Reading an antibody interface with YusI

A lysine sits on a loop of YusI, an uncharacterized Bacillus subtilis protein, where both chains of an antibody Fv meet it.

Target sequence: MSLTFYWYPKCGTCRKAKKWLEEHGKEINEIHIAEQPPSKEELKALYEKSGLDLKKFFNTSGMKYRELNLKEKLYHMSEDEQLELLASDGMLIKRPLTTDGEKVTVGFKEDQFEENWA

Starting Fv: VH: QVQLVESGGGVVRPGRSLRLSCAASGFTFSDYDMNWVRQAPGKGLEWVAYITSLTNDIYYRDSVKGRFTISRDDSKNTLYLQMNSLRTEDTAVYYCAREKIVGLFGDNYNFGMDVWGLGTTVTVSS VL: DIVMTQSPLSLSVTPGEPASISCRSSQSLWLSINIYVLDWYLQKPGHSPQLLIYLASRRDSGVPDRFSGSGSGTEYTLKISRVEAEDVGVYYCMQSLVFPATFGQGTKLEIK

Backbone model:
């Protein structure tokens, strides 16, 4: 079964995730998130299947001043508005996104991957 | 001392093959993404190929796809470019270049070619 | 492919005076907030290229602080606050946000 894998090839965390999947014999369909960002509709579907808070999908690392403004702004936005924002620029999306169509993980942690994808 | 040294250039006729090597020293080669970049006589720089560390993902400029093969041997600290079906427009100085590791967002990213070799000359002529 | 366009293609500068080189991309080079994947390289006569600026505004180690990069979106600038004789060569911008990576045409800097 093929996993869909939204990633940046030059991102270290994305590569660790890819290496883990390959070592566990998983087939992956890679999508370069800067070239083929997911649509609002695709993001909504992923979010609904994930069981995660929508804010977990935001790439907030390393932008402390901007992150604090975004955090406050998100409290005042509907889920629809948040999905629109994520779709407006694929680089706002936390990487990698991994899915088999039923489950979704955001980012990479080895125990999370073991639980979901092993 | 961080160093990259290319070899394997030469003069060949169209349709022939050459294999370029790039010997790396002074750093942990297996940690770094690597590039081939070329420069035709009197012309600007042109990116050719890229190979990632860890996952060995490979990318080429369109004009060399199917003819050139980038590879790496981390045990020998060596980057390779196998160039088949050479054309006169492949005539250039070929550089290998190391991609810089940059800390961003609590992670490592690969941006900028911070170490370059001296280049090796490939001439393809009838 | 992202097309990179430099201007001017040639620049003649009196030593001690400032210089400015522009680079335009056919698409935004935005990776994240305040991060743009644009490099500047200098190739001195008879030498390999050397990295000056990465991520639009960050100087590589050992690069003098008279070199600075700025810009966002599709427009970027390399500035040299006081040109020195050793700055002669060809300057290239390059994007590496997406593959294939692509260079500008180069800007030749000469001393008057």
């Amino acid at each position: 079964m093929s996993l869909t894998f939204y990633w940046y090839p030059k991102c270290g965390t994305c590569r660790k995730a890819k290496k883990w999947l390959e070592e566990h014999g998983k087939e992956i369909n890679e999508i370069h998130i800067a070239e083929q960002p997911p649509s609002k509709e695709e993001l909504k579907a992923l979010y609904e299947k994930s069981g995660l808070d929508l804010k977990k999908f935001f790439n907030t690392s390393g932008m402390k001043y901007r992150e604090l403004n975004l955090k406050e702004k998100l409290y005042h936005m509907s889920e629809d508005e948040q999905l629109e924002l994520l779709a407006s620029d694929g680089m706002l999306i936390k990487r990698p996104l991994t899915t088999d169509g039923e489950k979704v993980t955001v980012g990479f942690k080895e125990d999370q991957f073991e639980e979901n994808w092993a | 001392q961080v160093q990259l040294v290319e070899s394997g250039g030469g003069v060949v006729r169209p349709g022939r093959s050459l294999r370029l090597s790039c010997a790396a020293s002074g750093f942990t080669f297996s940690d770094y993404d690597m590039n081939w970049v070329r420069q035709a006589p009197g012309k600007g720089l042109e990116w050719v190929a890229y190979i990632t560390s860890l996952t060995n993902d490979i990318y080429y400029r369109d004009s060399v796809k199917g003819r050139f093969t980038i590879s790496r041997d981390d045990s020998k600290n060596t980057l390779y470019l196998q160039m088949n079906s050479l054309r006169t427009e492949d005539t250039a100085v070929y550089y290998c270049a190391r991609e810089k590791i940059v800390g961003l967002f609590g992670d490592n990213y690969n941006f900028g070619m911070d170490v370059w070799g001296l280049g090796t000359t490939v001439t393809v002529s009838s | 492919d992202i097309v990179m366009t430099q201007s001017p293609l040639s620049l003649s500068v009196t030593p001690g005076e400032p210089a400015s080189i522009s680079c335009r991309s056919s698409q935004s080079l935005w990776l994240s907030i305040n991060i743009y994947v644009l490099d500047w390289y200098l190739q001195k006569p008879g030498h390999s290229p050397q990295l000056l600026i990465y991520l639009a505004s960050r100087r590589d180690s050992g690069v003098p602080d008279r070199f600075s990069g700025s810009g966002s979106g599709t427009e970027y600038t390399l500035k040299i606050s006081r040109v020195e004789a050793e700055d002669v060569g060809v300057y290239y911008c390059m994007q590496s946000l997406v593959f294939p990576a692509t260079f500008g045409q180069g800007t030749k800097l000469e001393i008057k």

Binder residues carry H: or L: for the heavy or light chain, target residues have no prefix, and numbering is sequential along each chain. The lysine, Lys10, forms a salt bridge with H:Glu99, while Arg15 pairs with H:Asp33. All structures and binding changes here are computed, not measured. Each variant is made from the template, the best design so far.

Problem. H:serine 53 to glutamate, L:valine 98 to asparagine and L:phenylalanine 99 to glutamate replace residues touching Arg15, Glu35 and Lys10, respectively. Is this variant predicted to bind more strongly or weakly than the template?

Solution. Neither; it is predicted to be about on par. H:Glu53 turns a hydrogen bond to Arg15 into a salt bridge, but L:Asn98 only grazes Glu35 and L:Glu99 has no stable partner. Gain and losses may cancel.

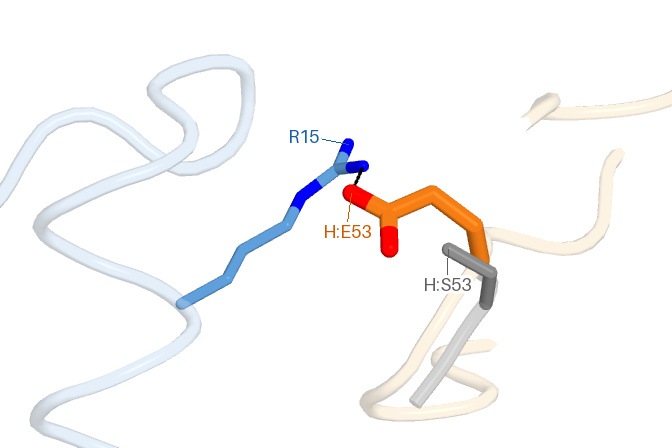
H:serine 53 to glutamate beside Arg15, with the old side chain gray, the new one orange and the target blue. Only one of the repeated predictions is pictured each time, with dashes for its possible hydrogen bonds; some don't hold up in repeat predictions, and the text doesn't count them.

Problem. H:Leu54 lies against Arg15 and Lys19, H:Asp57 pairs with Lys18, and L:Asn34 has no lasting contact. Could H:leucine 54 to valine, H:aspartate 57 to tryptophan and L:asparagine 34 to methionine cost the binder some predicted grip?

Solution. Yes, the modelled grip loosens. H:Trp57 meets Trp7, Arg15 and Lys18, and L:Met34 brushes Glu67. However, the Lys18 salt bridge disappears, and H:Ser53, H:Val54 and H:Thr55 let go of Arg15, which may outweigh the new packing.

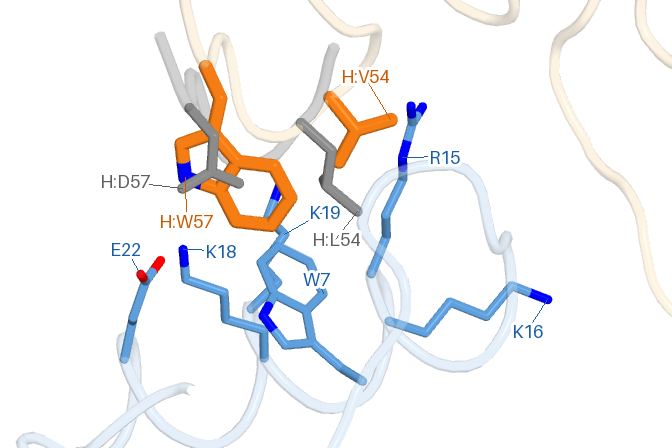
H:aspartate 57 to tryptophan and H:leucine 54 to valine, near Trp7, Arg15, Lys18 and Lys19.

Problem. Imagine only H:tyrosine 59 to phenylalanine and L:valine 98 to aspartate. The tyrosine skims Trp7 and Pro9, and the valine rests on Glu35. How would predicted affinity compare?

Solution. Predicted affinity is roughly unchanged. H:Phe59 settles against Pro9, perhaps offsetting repulsion between L:Asp98 and Glu35.

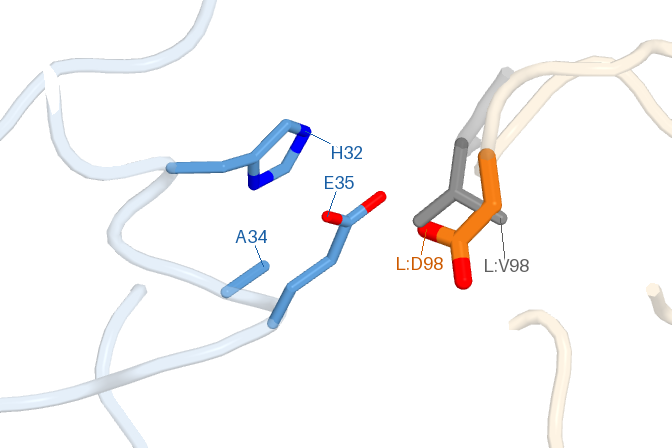
L:valine 98 to aspartate, near His32, Ala34 and Glu35.

Problem. H:Asn110 hydrogen-bonds to the Lys10 backbone, L:Ile33 touches Met63 and Arg66, and L:Val98 touches Glu35. Is predicted binding diminished by H:asparagine 110 to tyrosine, L:isoleucine 33 to proline and L:valine 98 to isoleucine?

Solution. No, predicted binding is enhanced, and this becomes the template. In CDR-H3, H:Tyr110 keeps a backbone hydrogen bond to Lys10 and lies against Lys10 and Arg15, whose long side chains can suit a ring. L:Pro33 retains Met63, and L:Ile98 retains Glu35. Added packing may help, but no single substitution can take the credit.

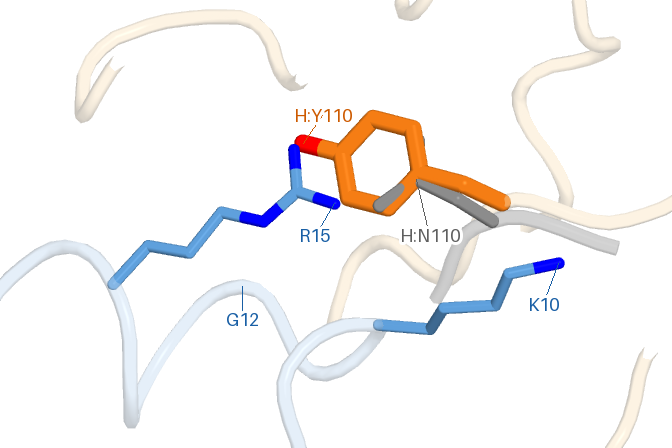
H:asparagine 110 to tyrosine, near Lys10, Gly12 and Arg15.

Problem. H:Asn108 bonds to Gly12, backbone to backbone. Does H:asparagine 108 to lysine give a stronger or weaker predicted binder?

Solution. Neither; computed binding is about level. Lysine keeps the same bond, which probably depends little on the side chain.

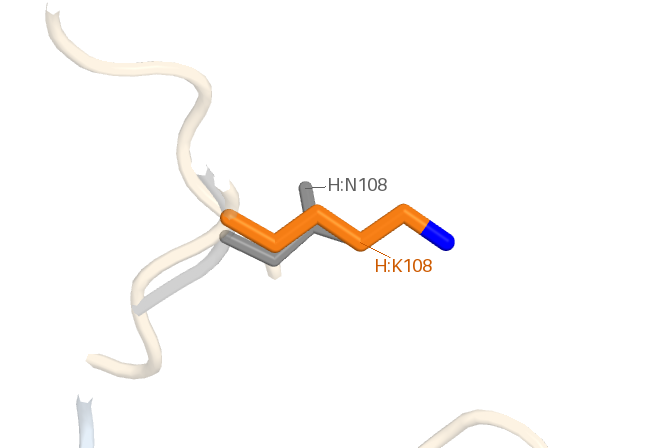
H:asparagine 108 to lysine, with no target residue close enough to draw.

Problem. H:Thr52 touches Arg15, H:Thr55 touches Arg15 and Lys18, and H:Asp107 sits against Gly12 and Thr13, hydrogen-bonding to the latter. Could H:threonine 52 to tyrosine, H:threonine 55 to asparagine and H:aspartate 107 to serine loosen the modelled grip?

Solution. Yes, it is predicted to loosen. H:Tyr52 reaches Trp7, Pro9 and Arg15, and H:Ser107 keeps the Thr13 bonds without the packing. H:Asn55 disengages, while H:Ser53 and H:Leu54 lose Arg15. Perhaps the bulky ring unsettles CDR-H2 against the target helix.

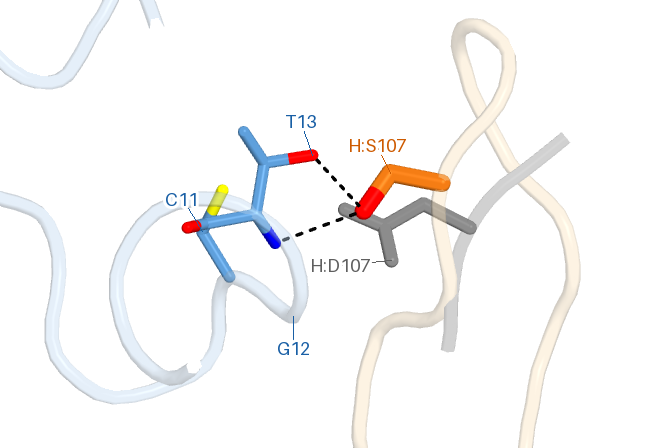
H:aspartate 107 to serine, near Cys11, Gly12 and Thr13.

Problem. Suppose the template changes only by L:proline 33 to isoleucine and L:phenylalanine 99 to leucine, at residues touching Met63 and Lys10, respectively. How would computed affinity compare?

Solution. Computed affinity is comparable. L:Ile33 meets Lys64 and Asp89, and L:Leu99 still lies against Lys10, suggesting that this contact does not require a ring.

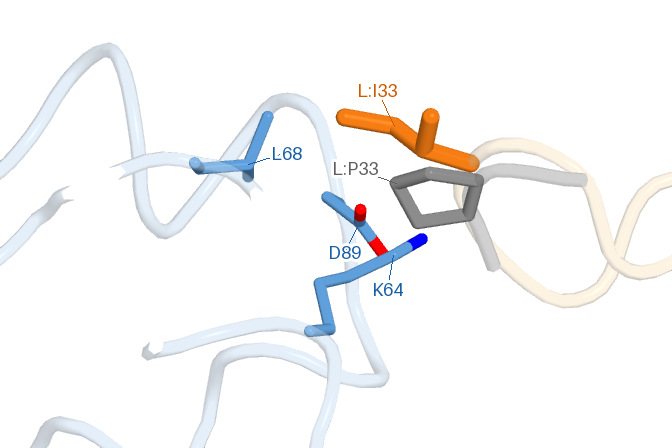
L:proline 33 to isoleucine near Lys64, Leu68 and Asp89, with the old binder laid onto the new pose.

Problem. H:Asp33 forms a salt bridge with Arg15, and H:Leu54 rests on Arg15 and Lys19. Is modelled binding diminished by H:aspartate 33 to glutamate and H:leucine 54 to tyrosine?

Solution. Yes, modelled binding is greatly diminished. No reliable bound arrangement emerges, so contacts cannot explain the loss. The longer acid, the larger ring or both may fit poorly around Arg15.

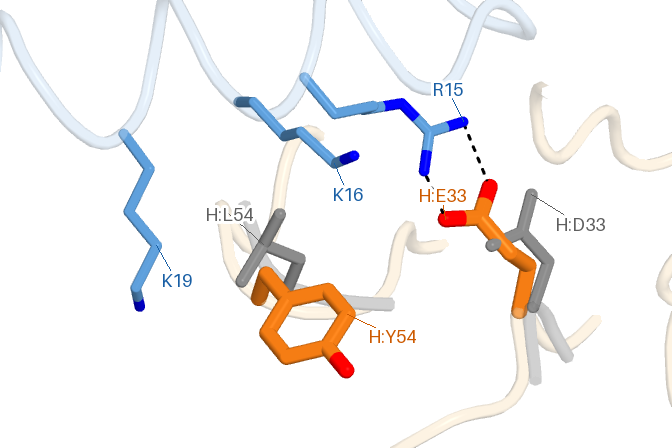
H:leucine 54 to tyrosine and H:aspartate 33 to glutamate, near Arg15, Lys16 and Lys19.

Problem. H:Asp107 holds Gly12 and Thr13, H:Tyr110 touches Lys10 and Arg15, and the L:Leu97 backbone bonds to Tyr8. Is predicted binding stronger or weaker with H:aspartate 107 to asparagine, H:tyrosine 110 to serine and L:leucine 97 to phenylalanine?

Solution. Neither; the prediction is about even. Hydrogen bonds to Thr13, Lys10 and Tyr8 persist. L:Phe97 adds packing against Tyr8 and Met91, possibly balancing the packing lost at both heavy-chain positions.

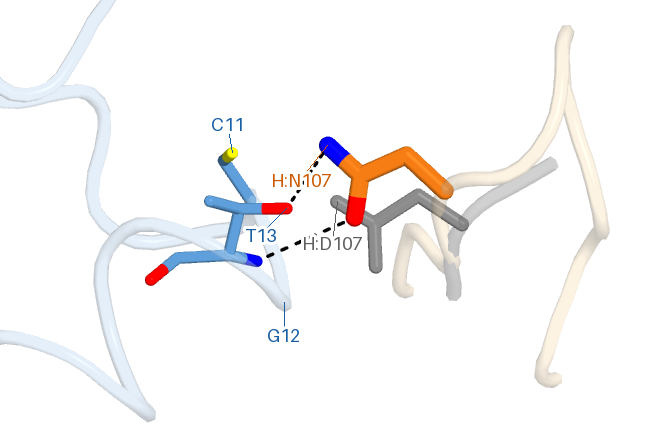
H:aspartate 107 to asparagine, near Cys11, Gly12 and Thr13.

Problem. L:Arg58, in CDR-L2, has no consistent target partner. Could L:arginine 58 to lysine cost any predicted grip?

Solution. No, the predicted grip stays as before. Lysine also lacks a partner, so this conservative change probably matters little to the interface.

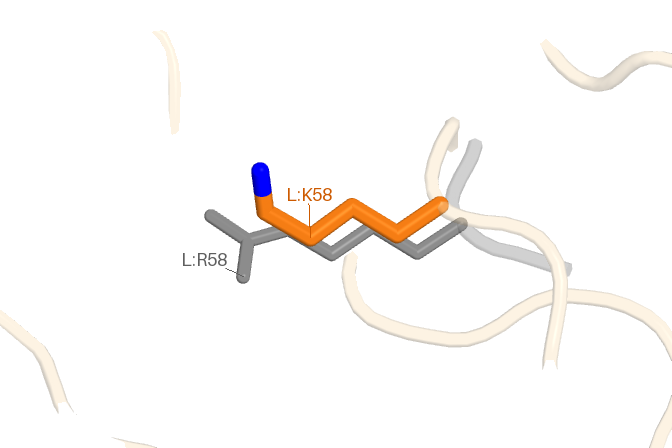
L:arginine 58 to lysine, with no target residue near enough to show.

Problem. H:Tyr109 touches Tyr8, Lys10 and Cys11 and hydrogen-bonds to Arg95, L:Trp30 grazes Met91, and L:Pro33 touches Met63. Imagine H:tyrosine 109 to phenylalanine, L:tryptophan 30 to phenylalanine and L:proline 33 to isoleucine. How would expected affinity compare?

Solution. Expected affinity is much the same. H:Phe109 keeps only Cys11, while L:Phe30 meets Met63 and Lys64, and L:Ile33 spans Ser61 to Met63. These CDR-L1 contacts may compensate for the missing hydroxyl's bond.

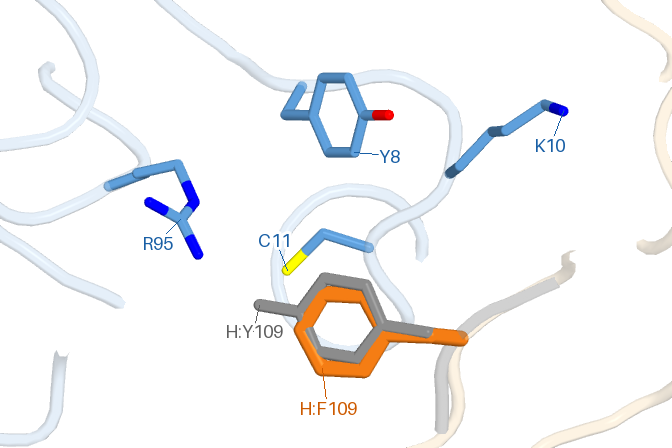
H:tyrosine 109 to phenylalanine, near Tyr8, Lys10, Cys11 and Arg95.

Problem. H:Phe105 covers Ser61 to Met63, H:Asp107 holds Gly12 and Thr13, and L:Ser96 hydrogen-bonds to Lys10. Is computed binding diminished by H:phenylalanine 105 to serine, H:aspartate 107 to tyrosine and L:serine 96 to tyrosine?

Solution. No, computed binding is essentially undiminished. H:Ser105 bonds to the Gly62 backbone, H:Tyr107 rests on Thr13 and Ser61, and L:Tyr96 rests on Lys10. Packing and hydrogen bonds appear to trade evenly.

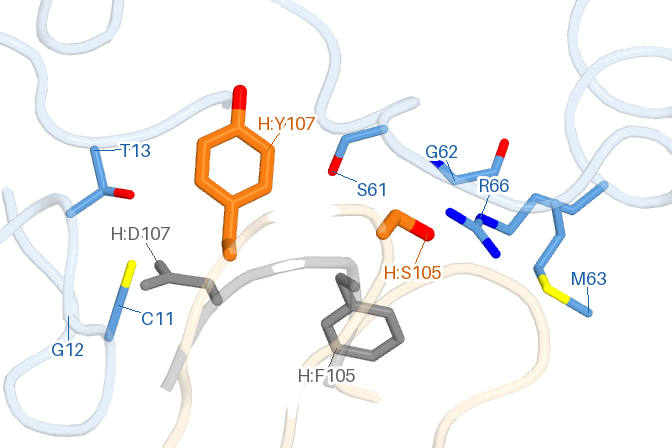
H:phenylalanine 105 to serine and H:aspartate 107 to tyrosine, near Gly12, Thr13, Ser61, Gly62 and Met63.

Problem. H:Tyr110 lies against Lys10 and Arg15, and L:Pro33 against Met63. Do H:tyrosine 110 to serine and L:proline 33 to isoleucine make a stronger or weaker predicted binder?

Solution. Neither; it is predicted to roughly match the template. H:Ser110 bonds to Lys10 backbone to backbone, and L:Ile33 meets Gly62, Tyr65 and Arg66. Neither the tyrosine nor the proline seems indispensable.

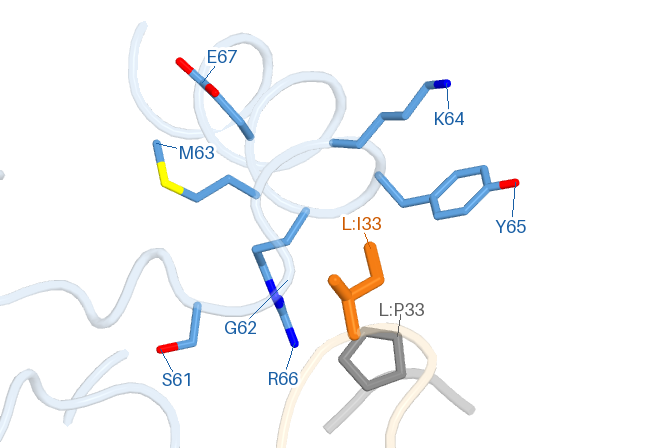
L:proline 33 to isoleucine, beside the stretch from Ser61 to Glu67.

Problem. H:Tyr109 sits among Tyr8, Lys10 and Cys11 and bonds to Arg95. Could H:tyrosine 109 to tryptophan cost some modelled grip?

Solution. Probably; the modelled grip seems to loosen. H:Trp109 keeps Tyr8 and Cys11 but loses Lys10 and Arg95. The phenylalanine variant tolerates those losses, so tryptophan's bulk is a likelier cause.

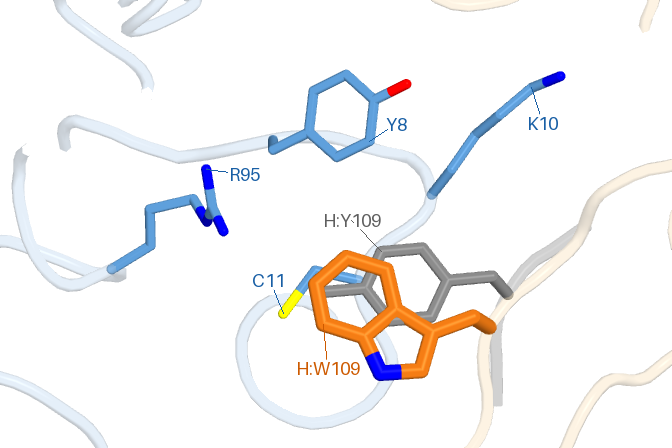
H:tyrosine 109 to tryptophan, near Tyr8, Lys10, Cys11 and Arg95.

Problem. Picture only H:aspartate 33 to tyrosine and L:phenylalanine 99 to histidine. The aspartate pairs with Arg15, and the phenylalanine touches Lys10. How would predicted affinity compare?

Solution. Predicted affinity is lower. H:Tyr33 touches Lys10 and hydrogen-bonds to Arg15 and the Pro9 backbone, while L:His99 merely brushes Pro9, His32 and Glu35. These contacts apparently cannot replace the salt bridge and the phenylalanine's packing.

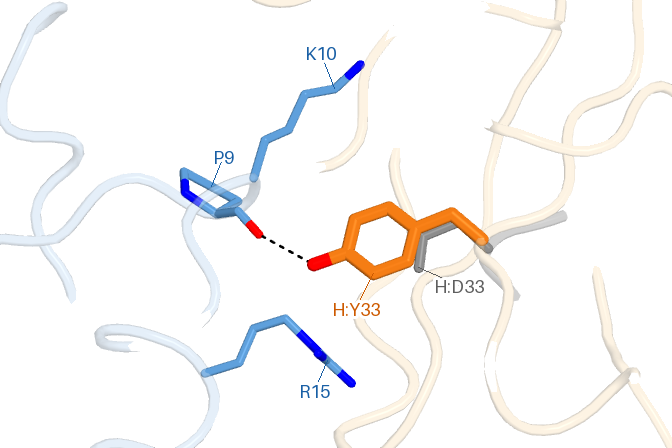
H:aspartate 33 to tyrosine, near Pro9, Lys10 and Arg15.

Problem. H:Asn108 bonds to the Gly12 backbone, L:Pro33 touches Met63, and L:Asn34 has no regular partner. Is expected binding diminished by H:asparagine 108 to aspartate, L:proline 33 to isoleucine and L:asparagine 34 to glycine?

Solution. No, expected binding holds about steady. The Gly12 bond survives, the L:Ile33 backbone bonds to Lys64 and Asp89, and L:Gly34 skims Lys64. Reliance on backbone atoms may explain the tolerance.

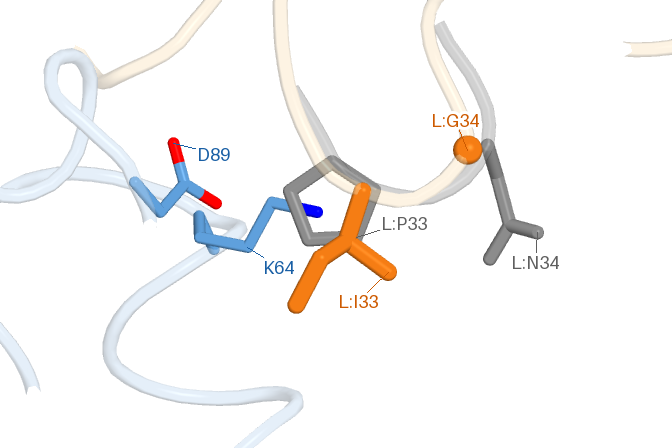
L:proline 33 to isoleucine and L:asparagine 34 to glycine near Lys64 and Asp89, with the old binder laid onto the new pose.

Problem. The backbones of H:Asn108 and L:Leu97 bond to Gly12 and Tyr8, respectively. Is predicted binding stronger or weaker with H:asparagine 108 to lysine and L:leucine 97 to phenylalanine?

Solution. It is predicted to be stronger, and this becomes the template. Both bonds remain, and L:Phe97 adds aromatic packing against Tyr8. Since the lysine alone changes little, the ring likely supplies the gain, at least in this setting; alongside H:Asn107 and H:Ser110 it gives no net benefit.

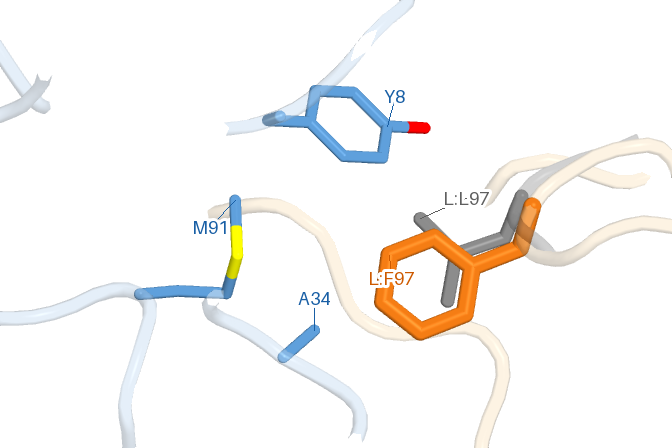
L:leucine 97 to phenylalanine, near Tyr8, Ala34 and Met91.

Problem. L:Trp30 now rests on Lys64 and Asp89. Could L:tryptophan 30 to phenylalanine cost some computed grip?

Solution. No, the computed grip tightens slightly, and the substitution is kept. L:Phe30 meets Asp89, Met91 and Leu92, so the smaller ring may fit this partly nonpolar patch better.

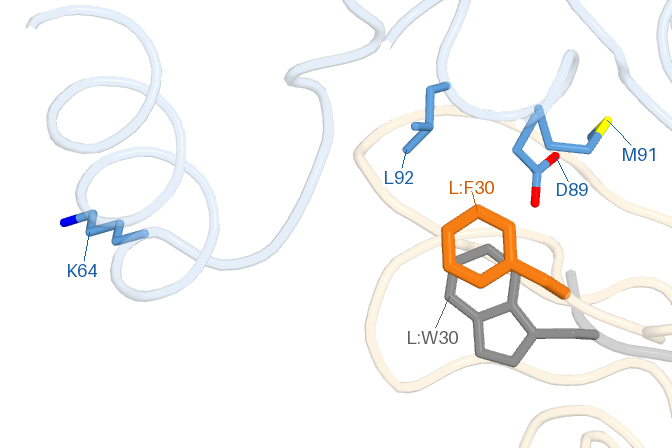
L:tryptophan 30 to phenylalanine, near Lys64, Asp89, Met91 and Leu92.

That variant is the best overall and is predicted to bind far better than the starting Fv. It carries H:Lys108, H:Tyr110, L:Phe30, L:Pro33, L:Phe97 and L:Ile98.

Final Fv: VH: QVQLVESGGGVVRPGRSLRLSCAASGFTFSDYDMNWVRQAPGKGLEWVAYITSLTNDIYYRDSVKGRFTISRDDSKNTLYLQMNSLRTEDTAVYYCAREKIVGLFGDKYYFGMDVWGLGTTVTVSS VL: DIVMTQSPLSLSVTPGEPASISCRSSQSLFLSPNIYVLDWYLQKPGHSPQLLIYLASRRDSGVPDRFSGSGSGTEYTLKISRVEAEDVGVYYCMQSFIFPATFGQGTKLEIK

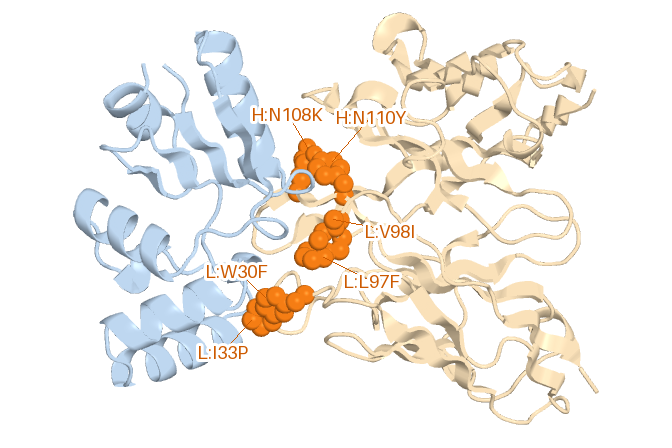
The whole final complex, with the target pale blue, the binder pale orange and side chains that differ from the start as orange spheres.

The predictions favor a binder that meets this target's basic residues with acids: H:Asp33 for Arg15, H:Asp57 for Lys18 and H:Glu99 for Lys10. Around these, they favor packing against Lys10 from H:Tyr110, H:Phe111 and a nonpolar residue at L:99, a ring no larger than tyrosine at H:109, and phenylalanines at L:97 and L:30 for the surface formed by Tyr8, Met91 and Leu92. Positions H:107, H:108 and L:33 accept varied side chains.

The predictions disfavor variants that replace H:Asp33 or put large rings at H:52, H:54 or H:57, although each of these changes comes with other substitutions. The safer choice appears to be keeping the compact residues around Arg15 and refining the nonpolar fit of the light chain.